Student: The target is an archaeal AraC effector-binding domain-containing protein.

Target sequence: MITTEEQPSAAIREKVRHADIAAAIGRAYGELGEFMARRGLRMVGPPFVYYHSWTGDETDLECGFPVEEPFEGEGRIRPFTLPSVKVVTGVHVGPYHRLMETYSDMERWMRSQGYEPSGRMWERYLNEPGKVPDEKLMTEIFWEIR

Starting minibinder: GLENFTKYRARAQFRPQVDPKRVTVYVDEDKSTVWFEESDGKLTRVEALYDPEENKLYEKELGMLEIDLNTAEEIPID

A model of the two together, with the target as the first chain:
């Protein structure tokens, strides 16, 4: 268990149907990449997806690129600061489709230690598909605890 | 159309939710395309990867969706 530090970012927040999540993330990163290049902003860490809630048929998510300092928003691209909160963190090494196994393992471990998971979490993508084999993909998971 | 698809009632998981849900999906013969039936009846297209060892389908780009075919029930298409 650690307490995270705040991290400014350029981000896009959307409520999307569950089956549309992957497409929505791809579009958001495309928009963010173009914005960063146009403004000359540098991504100072891995891209992330922050999950605000996931209920019923929809997920409320926020895709972001970390930046060095706050900026003026533009359209649906807004400043968003990743919070300073208590989390259980882990690194998943492997294909993205195995991430749900890691989530299950983390939840079991948290409960065995007396940590109460919250309904908020985020992922950071430490390397890129296509640049490493899927077995070497690294995804950092931050799961907020109460 | 869906002439080359098989309709299933199956267990599925959507990241980050770990609890499975029962869903209705249409899967093509090559197991590369899934049409997911939303609660309002609309169909959403998902590109898929099939794992024959586990007999499961995964959303191709980010692994956001897992469909378990081991316990799936095939149902007729009208």
């Amino acid at each position: 268990m650690i307490t995270t530090e705040e991290q400014p970012s350029a981000a896009i927040r959307e409520k999307v149907r569950h089956a549309d999540i992957a497409a929505a993330i791809g579009r958001a990163y495309g928009e963010l990449g173009e914005f960063m290049a146009r403004r000359g902003l540098r991504m100072v860490g891995p891209p992330f997806v922050y999950y605000h809630s996931w209920t019923g048929d929809e997920t409320d998510l926020e895709c972001g690129f970390p930046v060095e300092e706050p900026f003026e928003g533009e359209g649906r691209i807004r400043p968003f600061t990743l919070p300073s909160v208590k989390v259980v963190t882990g690194v998943h090494v492997g294909p993205y489709h195995r991430l749900m196994e890691t989530y299950s393992d983390m939840e079991r471990w948290m409960r065995s230690q007396g940590y109460e998971p919250s309904g908020r979490m985020w992922e950071r993508y430490l390397n890129e598909p296509g640049k490493v084999p899927d077995e070497k993909l690294m995804t950092e998971i931050f799961w907020e605890i109460r | 159309g869906l002439e080359n698809f098989t309709k299933y009632r199956a267990r599925a998981q959507f990241r980050p939710q770990v609890d499975p849900k029962r869903v209705t999906v249409y899967v093509d013969e090559d197991k590369s395309t899934v049409w997911f039936e939303e609660s309002d009846g609309k169909l959403t297209r998902v590109e898929a990867l099939y794992d024959p060892e586990e007999n499961k389908l995964y959303e191709k780009e980010l692994g956001m969706l897992e469909i378990d075919l081991n316990t799936a029930e095939e149902i007729p298409i009208d």

Tutor: Every structure and binding outcome here is a computed prediction, not a measurement.

Student: Say we put Arg15→Tyr and Lys42→Asp into the binder. Gain, loss, or no real change?

Tutor: A large predicted loss, with no reliable binding arrangement. Binder Arg15 lies against target Leu99, Met100 and Tyr103 and forms a salt bridge with Glu123, which tyrosine cannot replace. That probably matters more than losing Lys42, which only grazes target Arg17.

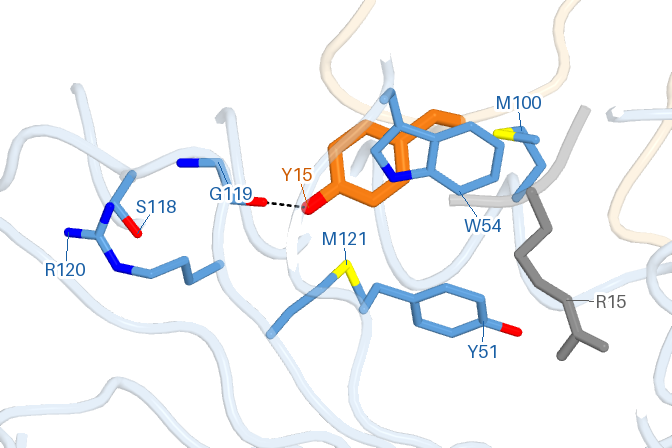
Arg15→Tyr with target Tyr51, Trp54, Met100 and Met121, showing the old side chain in gray, the new in orange and target residues in blue. Dashes in these pictures mark polar contacts in a single prediction; the description keeps to bonds found in a majority of the models.

Student: Are Leu62→Ile and Gly63→Lys enhancing, neutral, or detrimental?

Tutor: Strongly detrimental, by prediction, and the binder's placement becomes uncertain. Its loop residue Leu62 nestles against target Ala22, Ile25 and Tyr96, while Gly63 skims Tyr96, His97 and Met100. Isoleucine branches closer to the backbone and lysine is less accommodating than glycine, so either might distort this loop.

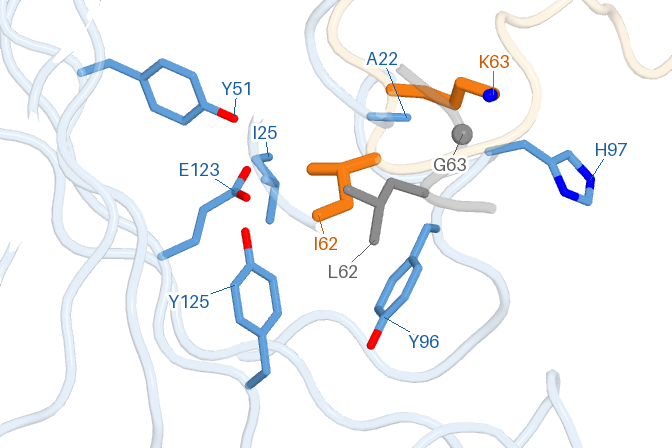
Leu62→Ile and Gly63→Lys with target Ala22, Ile25, Tyr96 and His97.

Student: What is the net effect of Val46→Thr, Tyr58→Thr and Leu62→Gln?

Tutor: A large net loss in predicted binding, without a dependable model of the complex. Binder Tyr58 rests on target His97, and Val46 brushes target Ala19. Threonine removes the ring at 58, and glutamine brings a polar group to Leu62's hydrophobic patch. Both plausibly hurt.

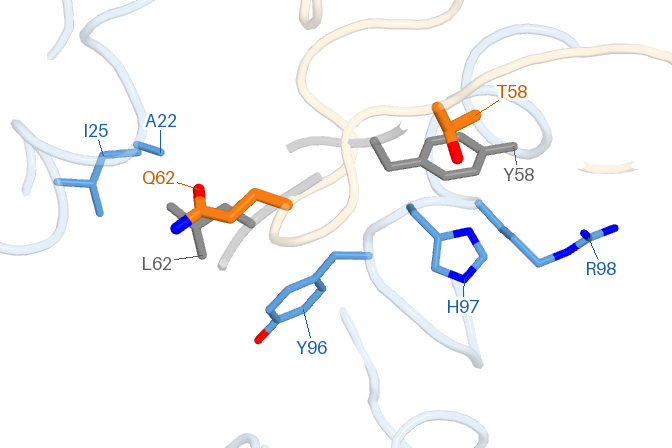
Leu62→Gln and Tyr58→Thr with target Ala22, Ile25, Tyr96 and His97.

Student: What happens when the binder carries Glu3→Lys and Phe14→Leu?

Tutor: Binding probably deteriorates. Binder position 3 has no lasting target contact either way, and Leu14 meets target His18 just as Phe14 does. The contacts don't explain the decline.

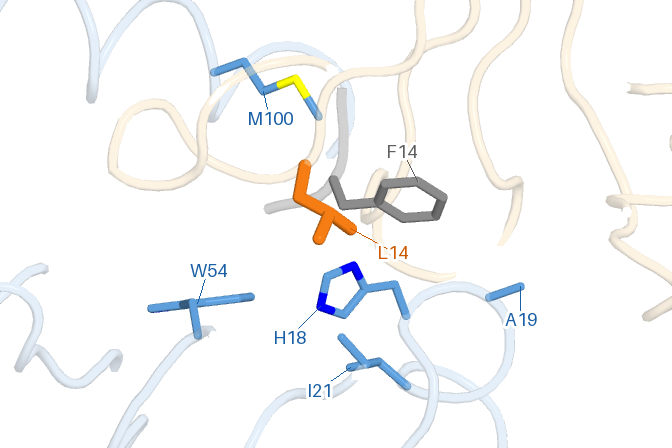
Phe14→Leu with target His18, Ala19 and Trp54.

Student: Suppose we introduce Glu54→Asp, Tyr58→Phe and Glu59→Arg. Gain, loss, or neither?

Tutor: A steep predicted loss, with no trustworthy placement. Binder Glu54 pairs with target Arg98, despite the like charge of nearby Glu101, and the shorter aspartate may not reach. Phenylalanine keeps the ring that meets target His97 but drops its hydroxyl, and Arg59 reverses a charge beside target Ala22. Their effects can't be separated.

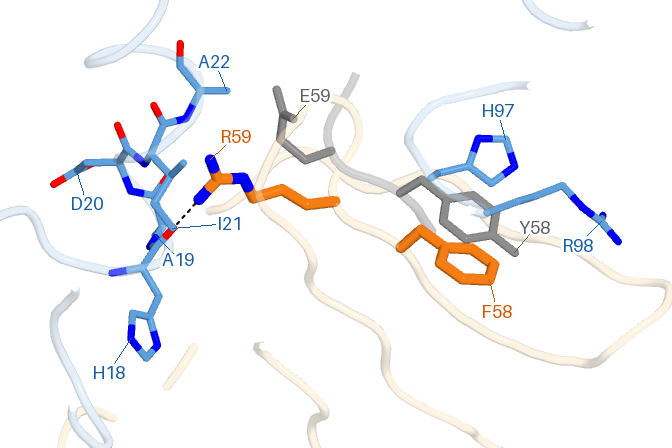
Glu59→Arg and Tyr58→Phe with target Ala22, His97 and Arg98.

Student: How would you classify Val18→Asn with Asp40→Ser?

Tutor: Detrimental to predicted affinity. Binder position 18 trades hydrophobic contact with target Tyr103 for a hydrogen bond to Glu107. Ser40 gives up the salt bridge to target Arg17 and finds no stable partner. The new bond apparently doesn't cover the losses.

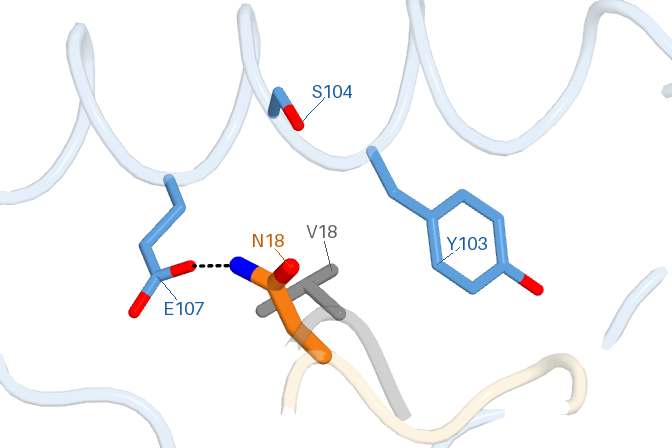
Val18→Asn with target Tyr103, Ser104 and Glu107.

Student: What is the net effect of Glu38→Met, Leu62→Ile and Met64→Tyr?

Tutor: No real net effect is predicted, so the current lead stays, but this candidate docks differently. Binder position 38 moves from target Arg17 to Glu101, and Ile62 now meets target Tyr103, Gly119, Met121 and Trp143. Binder Met64 touches target Ile21, Ala22 and Tyr51, whereas Tyr64 lies against Met100, Tyr103, Ser104 and Trp143 and hydrogen-bonds to Glu107. The new contacts seem to offset the old, so this says little about isoleucine at the original site.

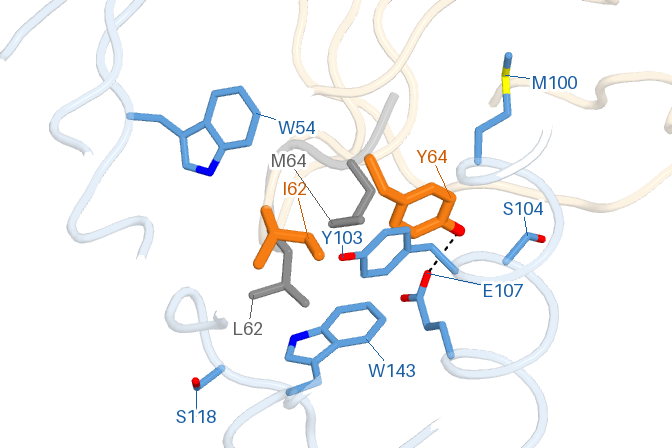
Leu62→Ile and Met64→Tyr with target Tyr103, Glu107 and Trp143, the old binder overlaid on the new pose.

Student: What happens to binding with Arg15→Glu, Asp51→Glu and Gly63→Asn?

Tutor: It probably deteriorates sharply, and no convincing complex emerges. Binder Glu15 would face target Glu123 with a like charge, a likely source of repulsion. Lengthening binder Asp51 may also upset its salt bridge to target Arg98, and the loop again loses Gly63.

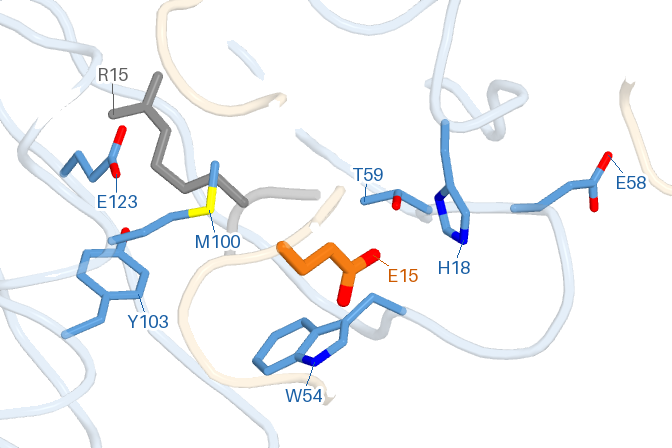
Arg15→Glu with target Met100, Tyr103 and Glu123, the candidate overlaid on the earlier design's pose.

Student: Say we make Gln13→Tyr, Pro16→Met and Glu59→Trp. Gain or loss, if either?

Tutor: A large predicted loss, with the docking unresolved. Binder Pro16 sits among target Tyr51, Trp54, Tyr103 and Met121. Its compact, rigid ring suits such aromatic surroundings, perhaps better than flexible methionine. The bulky new rings at 13 and 59 could also crowd target Met100 and Ala22, respectively.

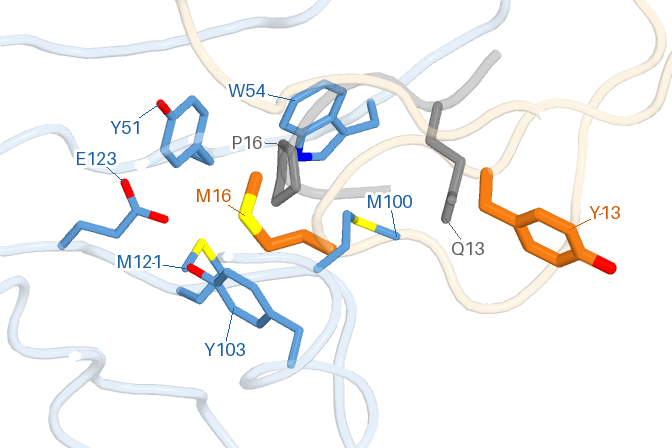
Pro16→Met and Gln13→Tyr with target Tyr51, Trp54, Met100 and Tyr103.

Student: Are Phe14→Pro, Val18→Pro and Val46→Leu enhancing, neutral, or detrimental?

Tutor: Enhancing, by prediction, and this candidate becomes the current lead. Binder Pro14 keeps the contact with target His18, position 18 shifts from target Tyr103 to Trp54, and the longer Leu46 settles against target Ala19. Binder Arg15 and Lys21 also fit more closely against target Glu123 and Gly56, respectively. The prolines may brace the loop around Arg15 and Pro16, but no single substitution can take the credit.

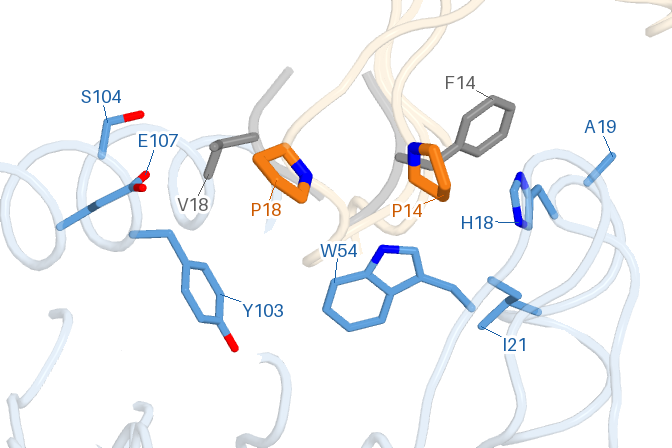
Phe14→Pro and Val18→Pro with target His18, Trp54 and Tyr103.

Student: What is the net effect of adding Ser32→Thr and Glu38→Asn to that lead?

Tutor: A large net loss in predicted binding. Binder position 32 stays off the interface, while Asn38 still touches target Arg17 and removes a like charge near Asp20. Elsewhere, binder Pro14 gains contact with target Trp54, Leu65 reaches target His18, and the Ser39 backbone hydrogen-bonds to target Asp57. But Pro18 leaves Trp54, and Arg15 fits less closely against target Met100 and Glu123. That loosening may be the cost, though its cause is unclear.

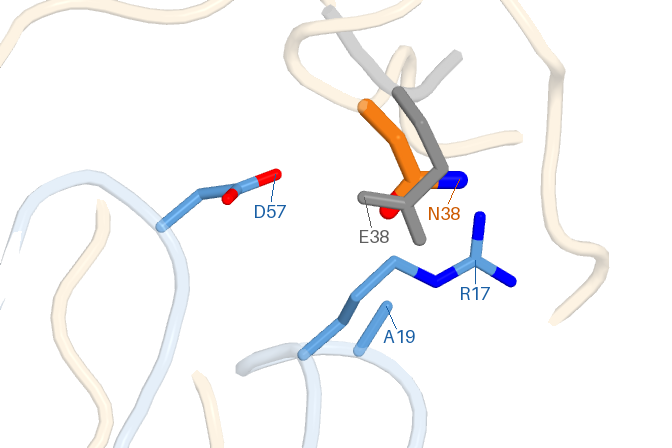
Glu38→Asn with target Arg17, Ala19 and Asp57.

Student: What happens when the current lead carries Asp19→Glu and Ser39→His?

Tutor: Binding probably falls sharply, with no reliable placement. Binder Asp19 has no lasting target contact, whereas Ser39 hydrogen-bonds to target Asp57. Histidine is the likelier cause, since its ring may not fit where a small hydroxyl does.

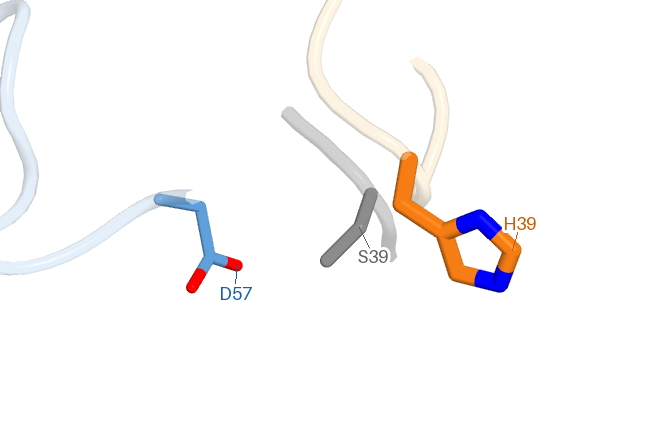
Ser39→His with target Asp57.

Student: Suppose we introduce Pro14→Asn, Pro16→Met and Tyr58→Arg. Gain, loss, or no real change?

Tutor: A heavy predicted loss, and the complex is again uncertain. The binder gives up one proline against target His18, another in the aromatic cluster around target Trp54, and the ring against target His97. Arg58 could also be repelled by target Arg98. Pro16→Met recurs in a steep decline, but never alone.

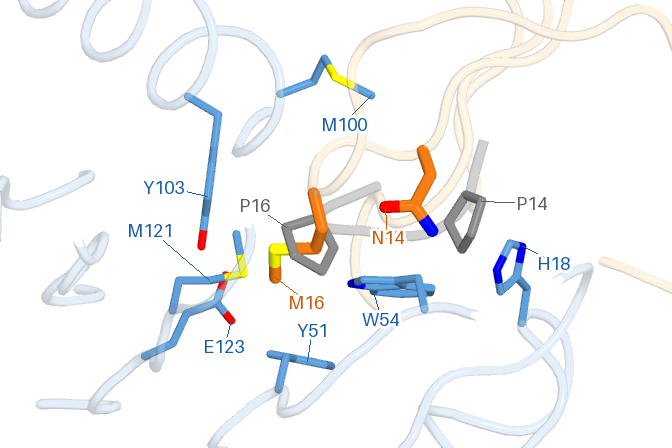
Pro16→Met and Pro14→Asn with target His18, Tyr51, Trp54 and Tyr103.

Student: How would you classify Gln13→Leu with Pro14→Gln?

Tutor: Strongly detrimental to predicted affinity. Binder Leu13 keeps the contact with target Met100. Gln14 still touches target His18, and both it and binder Lys21 now hydrogen-bond to that histidine. However, binder Pro18 loses target Trp54, and Lys21 sits less snugly against target Gly56. The loop's fit may matter more than extra hydrogen bonds.

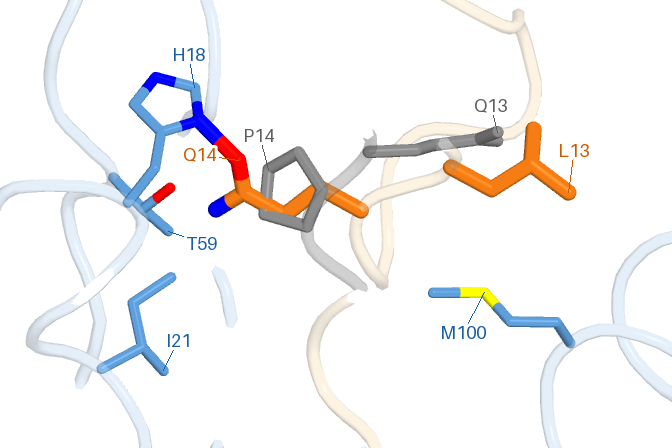
Pro14→Gln and Gln13→Leu with target His18 and Met100.

Student: What is the net effect of Arg15→Lys and Glu61→His?

Tutor: A large predicted loss, with no dependable binding arrangement. Binder Glu61 only brushes target Tyr96, so suspicion falls on position 15. Lysine keeps the charge but lacks arginine's flat guanidinium group, which may be needed to pair with target Glu123 while lying against Tyr103.

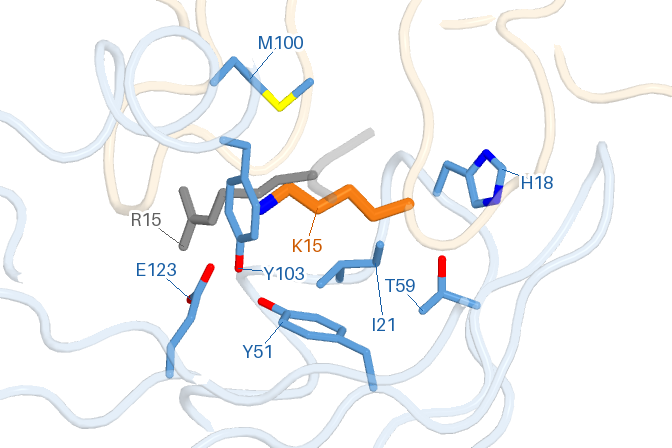
Arg15→Lys with target Met100, Tyr103 and Glu123, the candidate overlaid on the earlier design's pose.

Student: What happens to binding with Asp19→Glu and Lys21→Ile?

Tutor: It probably improves, and this candidate becomes the current lead. Binder Glu19 has no lasting target contact, like the aspartate before it. Position 21 gives up a hydrogen bond to the target's Gly56 backbone and a salt bridge to Asp57, and rests against target His18 instead. Exposed polar pairs compete with water, so nonpolar contact may be worth more here, though the two substitutions aren't separated. Tolerance of Glu19 also points to Ser39→His as the earlier problem.

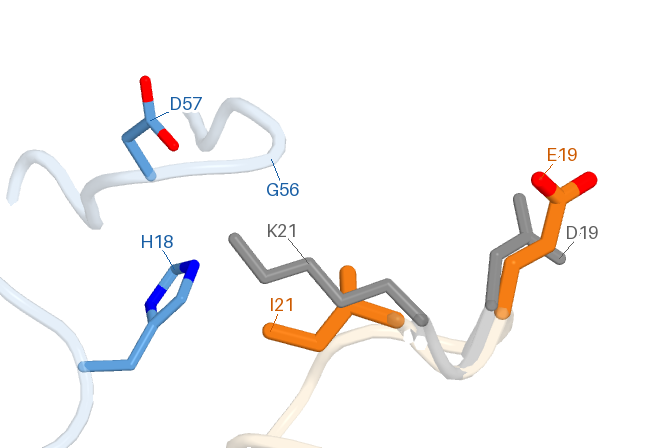
Lys21→Ile and Asp19→Glu with target His18, Gly56 and Asp57.

Student: Which design is best overall?

Tutor: That one, carrying Phe14→Pro, Val18→Pro, Asp19→Glu, Lys21→Ile and Val46→Leu. Its interface is confidently modelled, and its predicted binding is far better than the starting design's.

Final sequence: GLENFTKYRARAQPRPQPEPIRVTVYVDEDKSTVWFEESDGKLTRLEALYDPEENKLYEKELGMLEIDLNTAEEIPID

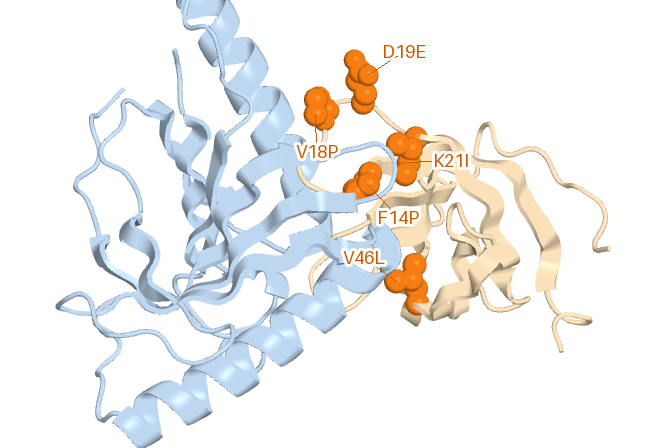
The whole final complex, with the target in pale blue, the binder in pale orange and side chains that differ from the start as orange spheres.

Student: So what does this target want from a binder?

Tutor: The predictions favor a proline-rich loop presenting arginine at binder position 15, which pairs with target Glu123, hydrogen-bonds to the Tyr96 backbone and lies against Leu99, Met100 and Tyr103. Binder Pro16 fills the neighboring aromatic cluster, Pro18 meets target Trp54, and Pro14 and Ile21 cover target His18.

Around that loop, they favor hydrophobic side chains at binder 46, 62 and 64 against target Ala19, Ile21, Ala22 and Ile25, and tyrosine at 58 against target His97. The polar anchors are acids at binder 40, facing target Arg17, and at 51 and 54, facing target Arg98, plus a small hydroxyl at 39 for target Asp57.

They argue against replacing binder Arg15, even with lysine, or Pro16, putting polar amides at 14, enlarging Ser39 or Gly63, and accepting new hydrogen bonds at the expense of the loop's fit. Because substitutions come in groups, each preference remains an inference.